Interviewer: The target is a barstar (barnase inhibitor) domain-containing protein from Sphingomonadaceae: MHIISLDAQNWKTASDFYDALLGRLGAPDWHGRNIAALVDSMIVGDINQVEFPLRVDVTGVNRTNEQARDAMLSAFVALTRYGAVARITRSEASLEIGDGVSP

The starting minibinder is: NPPMADTFEEARAEVQAFLNSLSPEKRDKFRNVVREYVGDKENGFKVLVQAGLWNSKDNFRDLLRQSTRNLSPEKRREVIDIVEEVLLQ

This is the structural model for those sequences.
Amino acid sequence: MHIISLDAQNWKTASDFYDALLGRLGAPDWHGRNIAALVDSMIVGDINQVEFPLRVDVTGVNRTNEQARDAMLSAFVALTRYGAVARITRSEASLEIGDGVSP
Amino acid sequence: NPPMADTFEEARAEVQAFLNSLSPEKRDKFRNVVREYVGDKENGFKVLVQAGLWNSKDNFRDLLRQSTRNLSPEKRREVIDIVEEVLLQ
Repeated sequence: MHIISLDAQNWKTASDFYDALLGRLGAPDWHGRNIAALVDSMIVGDINQVEFPLRVDVTGVNRTNEQARDAMLSAFVALTRYGAVARITRSEASLEIGDGVSP
Repeated sequence: NPPMADTFEEARAEVQAFLNSLSPEKRDKFRNVVREYVGDKENGFKVLVQAGLWNSKDNFRDLLRQSTRNLSPEKRREVIDIVEEVLLQ
């Protein structure tokens, strides 16, 4: 299991969420900052630098701006259509991809 | 301190309490209408409910429009309308 940890407490915009996530994924600079691009790269694609299964853990969600939080939640909801497992609380969130056998 | 693992259980309970506060008919209609959007996966359904409770109305509506683009215009309107009725008042 490859684990990426993100701290959301100082995010202000949707772009901050995408910057943090794409940076840890090792995504190329031309990667789109939208849900469709994330689905392509995280579910379908082979362009990121991470191994599967992957888990993204986000802390500080209760300290972040509404725009950034909404962007993260929207992306995680969309990814669950494609087999990702999301867990969300007021203070933290996680997303797991590629584990057909969950612990 | 690590983030509160027990807050995941509290968040799950909060979502369930919200769903239980709906009439059985409205809850079943809501789940059935959004099935094609989130699939039959319970995780996706519960996360949708959490997102609707915590997102701004405009951002959540944009999410729905993006995520339902493969549905007919009539089905997209149906999904958006029930989500607004249930989550966004």

Every structure and change in binding discussed here is predicted, not measured.

The first step swaps binder glycine 44, in helix 3, to histidine. The glycine only grazes target Thr80. Is the variant predicted to bind less well?

Designer: No, comparable binding is predicted, so the parent sequence stays. His44 lies against target Val77, Thr80 and Arg81, hydrogen bonding to Thr80 and the Val77 backbone. Other contacts shift, and binder Tyr37 loses its bond to target Arg81, so gains and losses may cancel.

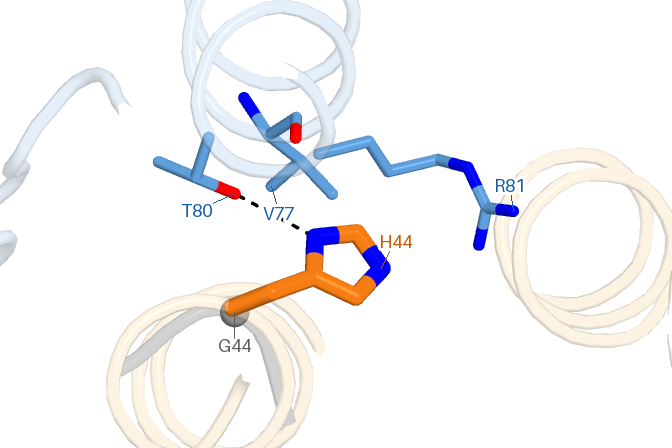
Binder glycine 44 to histidine, with the old residue gray, the new one orange, and target Val77, Thr80 and Arg81 blue. Only one of the repeated predictions is pictured each time, with dashes for its possible hydrogen bonds; the text goes by what most predictions agree on, which may be fewer bonds.

Interviewer: Binder Tyr37, in helix 2, hydrogen bonds through its backbone to target Arg81. Does tyrosine 37 to serine do anything to predicted binding?

Designer: Yes, it weakens it, and no reliable pose emerges. Serine has the same backbone, so perhaps the ring helps hold this stretch in position.

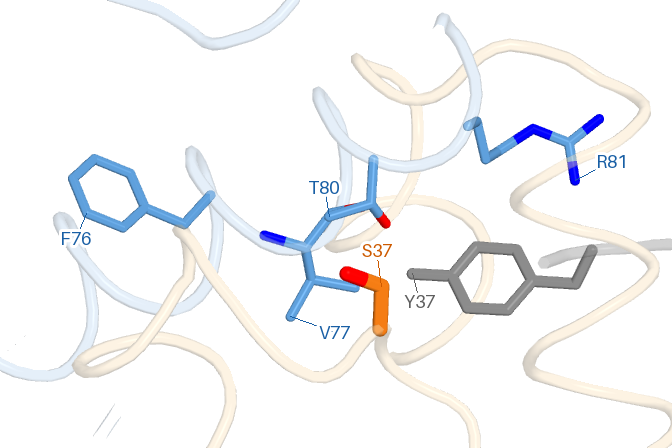
Binder tyrosine 37 to serine, laid onto the earlier pose near target Phe76, Val77, Thr80 and Arg81.

Interviewer: Next come two binder swaps, phenylalanine 8 to tyrosine and glutamine 50 to serine. Phe8, in helix 1, rests on target Arg87, Ile88, Thr89 and Glu92. Gln50, in helix 3, touches target Ile88 and hydrogen bonds to its backbone. Does the pair weaken or strengthen the modelled association?

Designer: It weakens it, leaving the pose uncertain. Serine may be too short to reach the target strand, but neither swap can be blamed separately.

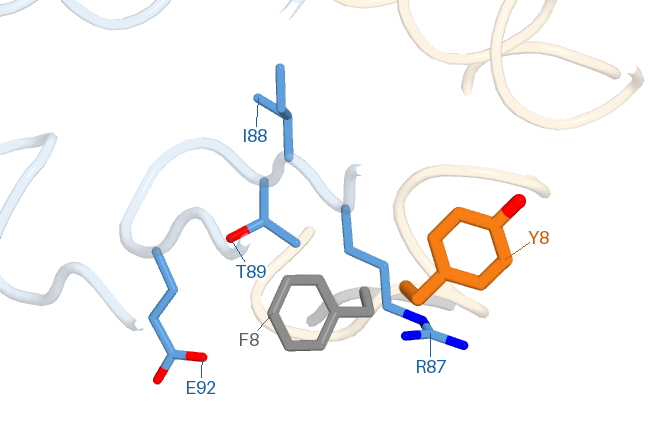
Binder phenylalanine 8 to tyrosine, with target Arg87, Ile88, Thr89 and Glu92.

Interviewer: Binder Thr7, in a loop, leans on target Thr89. Would threonine 7 to leucine be expected to bind less well than the parent sequence?

Designer: Yes, it is expected to bind more weakly. There is no dependable structure, but the spot may suit a small polar side chain.

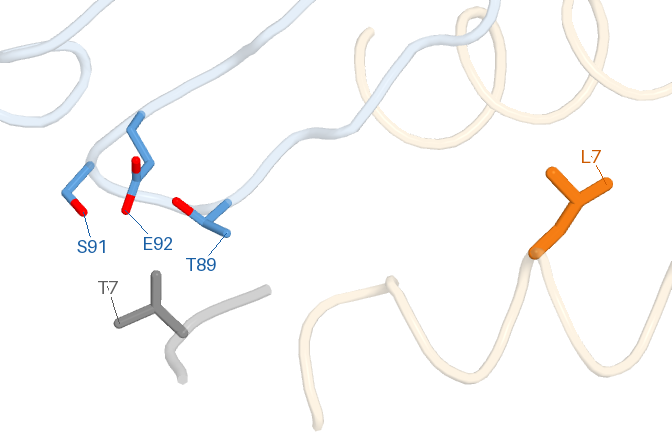
Binder threonine 7 to leucine, placed on the earlier pose beside target Thr89, Ser91 and Glu92.

Interviewer: Back to binder Gln50 and its bond to the target's Ile88 backbone. Does glutamine 50 to leucine affect computed binding at all?

Designer: Not really, it's neutral, and glutamine stays. Leucine cannot make that bond and only brushes Ile88. A new backbone hydrogen bond between binder Ala5 and target Arg90 may compensate.

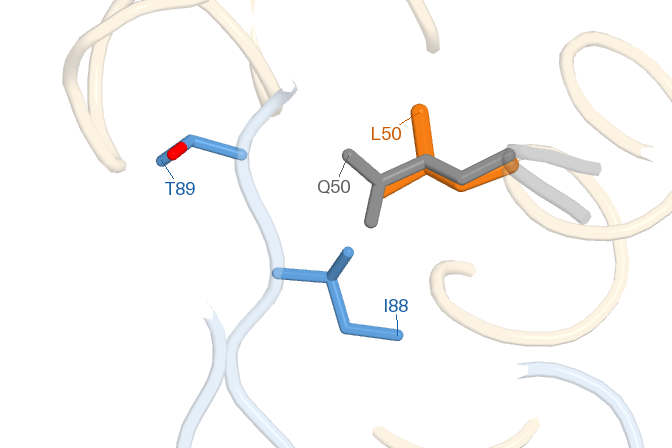
Binder glutamine 50 to leucine, with target Ile88 and Thr89.

Interviewer: Binder Ala11, in helix 1, sits against target Thr89. Does alanine 11 to leucine weaken or strengthen the predicted association?

Designer: It weakens it, and the binder cannot be placed with confidence. A methyl group already reaches the target, so leucine probably crowds it.

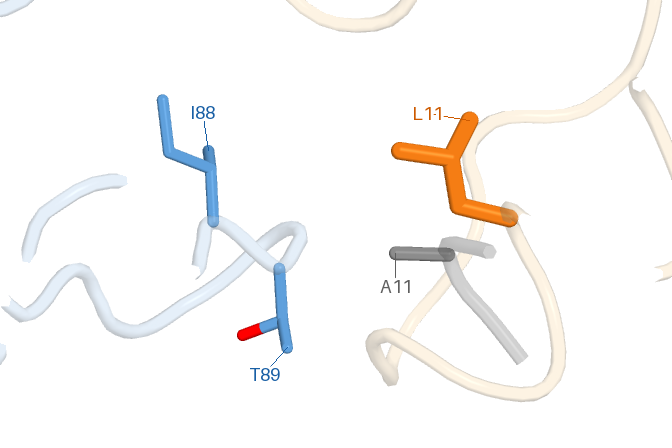
Binder alanine 11 to leucine, with target Ile88 and Thr89.

Interviewer: Binder Lys41, in a loop, skims target Thr80, Arg81, Tyr82 and Gly83. Is poorer binding predicted for lysine 41 to isoleucine?

Designer: Yes, poorer binding is predicted, with no settled pose. Such faint contacts don't explain the loss, though a branched, nonpolar residue might suit the loop badly.

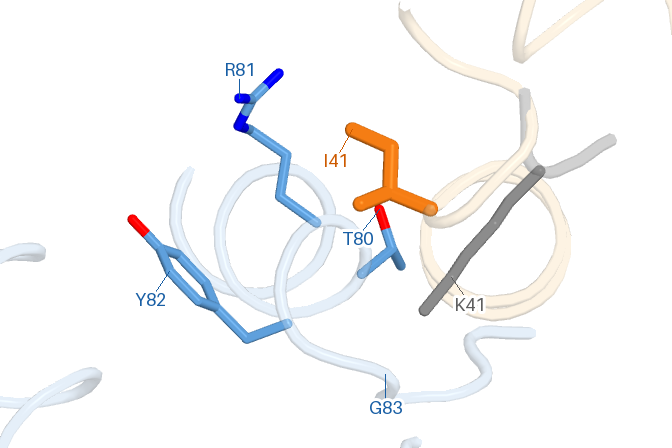
Binder lysine 41 to isoleucine, overlaid on the earlier pose near target Thr80, Arg81, Tyr82 and Gly83.

Interviewer: Binder Asn43, in helix 3, touches target Val85 and hydrogen bonds to the backbone of target Ala86. Does asparagine 43 to glutamine change predicted binding?

Designer: Yes, it weakens it. The new contacts are uncertain, but an extra methylene could carry the amide past its backbone partner.

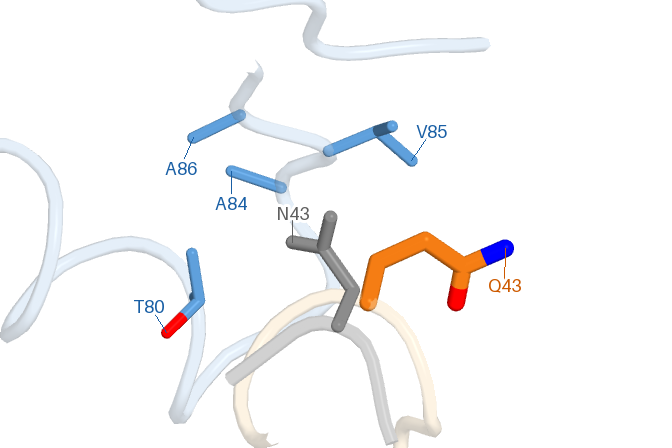
Binder asparagine 43 to glutamine, with target Thr80, Ala84, Val85 and Ala86.

Interviewer: Binder Trp54, also in helix 3, covers target Ile88, Thr89 and Arg90, while its backbone bonds to target Arg69. Does tryptophan 54 to arginine loosen or tighten the modelled association?

Designer: It loosens it, and no convincing pose remains. Losing the broad ring probably costs packing, and a positive charge near two target arginines may add repulsion.

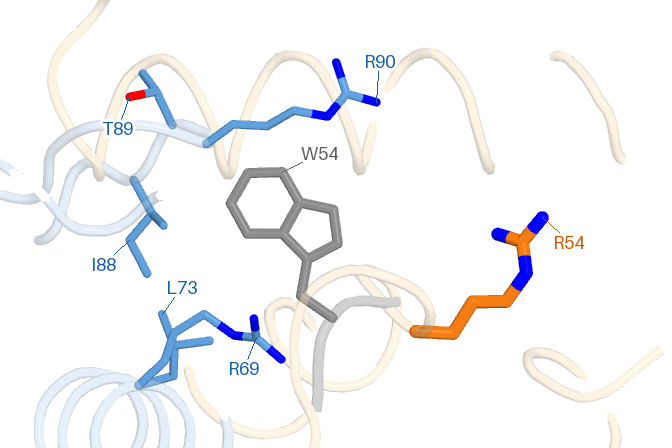
Binder tryptophan 54 to arginine, laid onto the earlier pose with target Arg69, Leu73, Ile88, Thr89 and Arg90.

Interviewer: Binder Leu48, in helix 3, just reaches target Val77. Would leucine 48 to isoleucine be expected to bind less well?

Designer: Yes, predicted binding falls, with the geometry unresolved. Isoleucine branches close to the backbone, which may suit the helix less well or shorten its reach toward Val77.

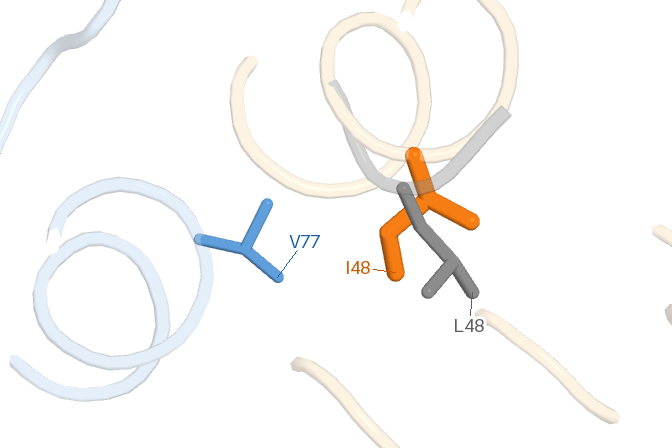
Binder leucine 48 to isoleucine, with target Val77.

Interviewer: This step pairs binder lysine 41 to glutamate with alanine 51 to methionine. The lysine skims target residues 80 to 83, and the alanine, in helix 3, grazes target Val77. Does the pair do anything to computed binding?

Designer: Yes, it weakens it. No trustworthy pose shows why. Losing the lysine or adding bulk at 51 could each be responsible.

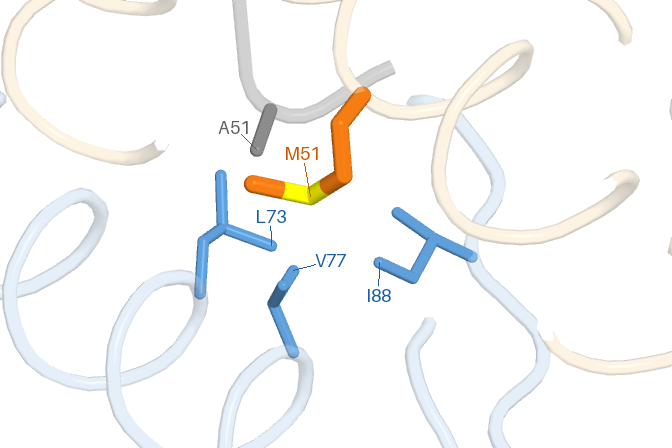
Binder alanine 51 to methionine, with target Leu73, Val77 and Ile88.

Interviewer: Binder Glu14, in helix 1, forms a salt bridge with target Arg90. Does glutamate 14 to asparagine weaken or strengthen the predicted association?

Designer: It weakens it, so the parent sequence is still the starting one. The pose is unclear, but a shorter, neutral side chain cannot keep the salt bridge, which is the likely cost.

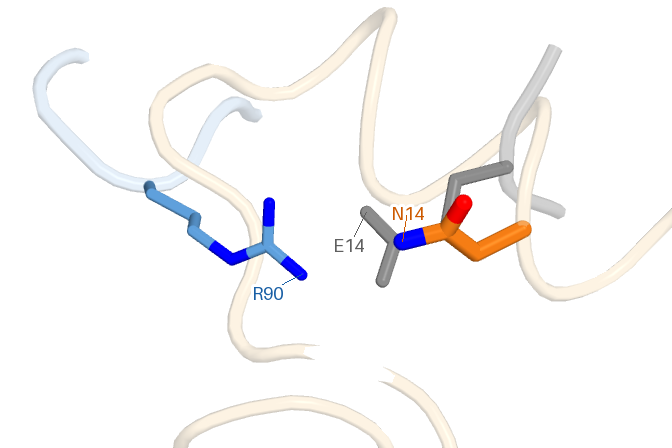
Binder glutamate 14 to asparagine, placed on the earlier pose beside target Arg90.

Interviewer: Now binder aspartate 40 to leucine comes with leucine 48 to phenylalanine. Asp40, in a loop, has no steady target contact, and Leu48 just reaches target Val77. Is this variant predicted to bind less well?

Designer: No, it is predicted to bind far better, and it becomes the parent sequence. Leu40 settles against target Val77 and Arg81, and Phe48 also presses on Val77. Binder Ala5 gains a backbone bond with target Arg90, and the backbone bond to Arg81 passes from binder Tyr37 to Val38. Enclosing Val77 in nonpolar side chains plausibly drives the gain, though the credit cannot be divided between the swaps.

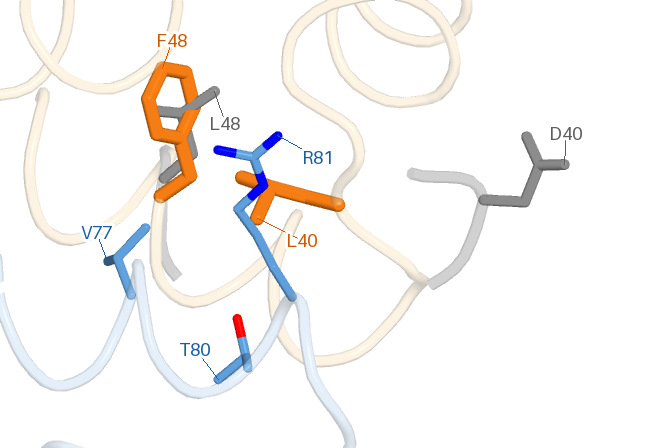
Binder aspartate 40 to leucine and leucine 48 to phenylalanine, with the old binder laid onto the new pose near target Val77, Thr80 and Arg81.

Interviewer: In this new parent sequence, binder Ala51 still only grazes target Val77. Does alanine 51 to leucine alter modelled binding?

Designer: Yes, it weakens it. Leu51 reaches target Leu73, Val77 and Ile88, and some contacts appear elsewhere. However, binder Val47 and Phe48 lose Val77, and binder Leu40 loses target Arg81. The larger residue seems to wedge its neighbours away, which would also fit the earlier pair containing methionine.

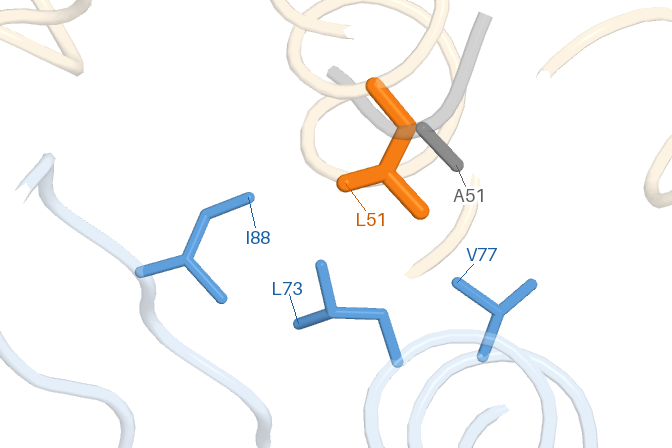
Binder alanine 51 to leucine, with target Leu73, Val77 and Ile88.

Interviewer: Binder Val47, in helix 3, nestles among target Val77, Ala86 and Ile88. Does valine 47 to tyrosine weaken or strengthen the computed association?

Designer: It weakens it greatly. Tyr47 lies along target Ala86, Arg87 and Ile88 but loses Val77. Valine apparently fits between the target's helix and strand, where a long ring cannot.

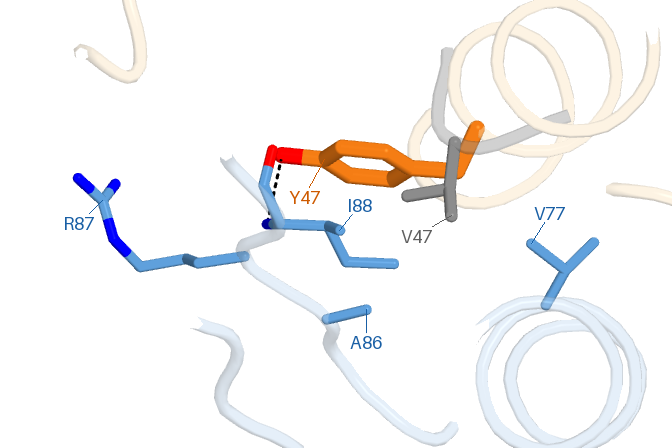
Binder valine 47 to tyrosine, with target Val77, Ala86, Arg87 and Ile88.

Interviewer: Binder Val38, in helix 2, bonds through its backbone to target Arg81. Would valine 38 to leucine be expected to bind less well?

Designer: No, better binding is expected, and the swap is carried forward. The backbone bond persists, and binder Asn59 gains a hydrogen bond to target Gln67. The local contacts don't explain the gain, although leucine's greater preference for helices may contribute.

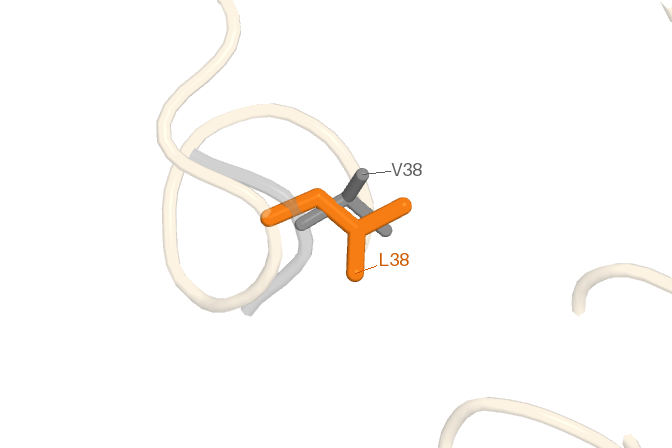
Binder valine 38 to leucine, with no target residue close enough to draw.

Interviewer: Binder Phe8 still rests on target Arg87, Ile88, Thr89 and Glu92. Does phenylalanine 8 to glutamate do anything to predicted binding?

Designer: Yes, it strengthens it, and the swap joins the parent sequence. Glu8 lies against target Arg87 and forms a salt bridge with it, while binder Ala51 now meets target Leu73. On this largely polar patch, a matched charge seems worth more than the ring's wider contact.

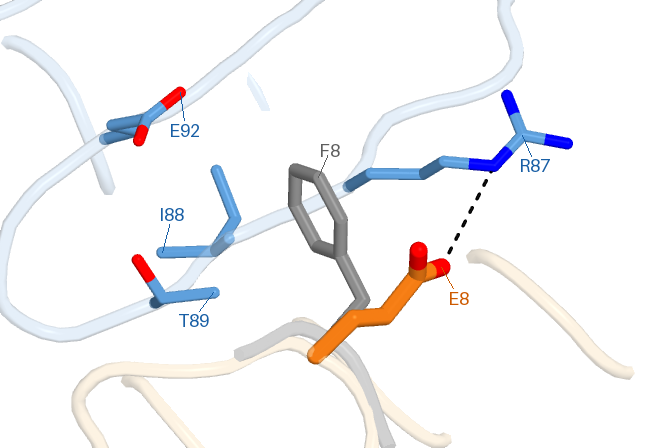
Binder phenylalanine 8 to glutamate, with target Arg87, Ile88, Thr89 and Glu92.

Interviewer: Which design comes out best overall?

Designer: The one carrying Glu8, Leu38, Leu40 and Phe48. It is predicted to bind far better than the start, with a confidently modelled interface: NPPMADTEEEARAEVQAFLNSLSPEKRDKFRNVVREYLGLKENGFKVFVQAGLWNSKDNFRDLLRQSTRNLSPEKRREVIDIVEEVLLQ

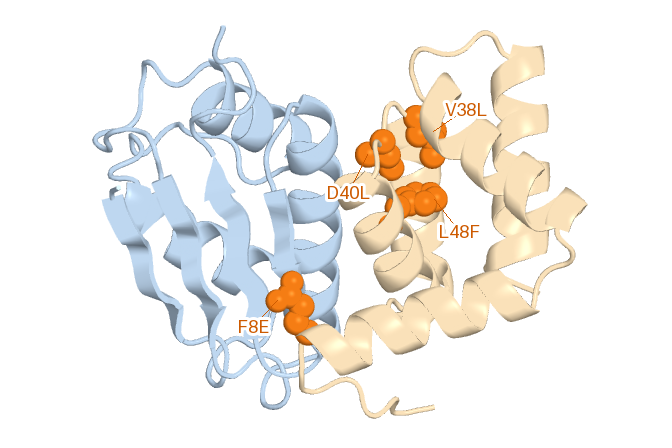
The whole final complex, with the target pale blue, the binder pale orange, and side chains that differ from the start as orange spheres.

Interviewer: So what does this target want from a binder?

Designer: The predictions favor a closely fitted nonpolar centre over target Leu73, Val77 and Ile88. On the binder, that means compact valine at 47, small alanine at 51, broad tryptophan at 54, and leucine at 40 together with phenylalanine at 48.

Around that centre, they favor binder glutamate at 8 facing target Arg87, and asparagine at 43 to reach the target's strand backbone. Binder Glu14 is preferred over asparagine, though its starting salt bridge is absent from the final interface. Binder Tyr37, Leu38 and Lys41 are favored too, perhaps for supporting the binder's own shape, while histidine at 44 and leucine at 50 are tolerated in the starting design.

They disfavor extra bulk at binder positions 7, 11, 47 and 51, isoleucine at 41 or 48, a longer amide at 43, and arginine at 54. A side chain that touches more of the target can still lower predicted binding when its neighbours lose their contacts.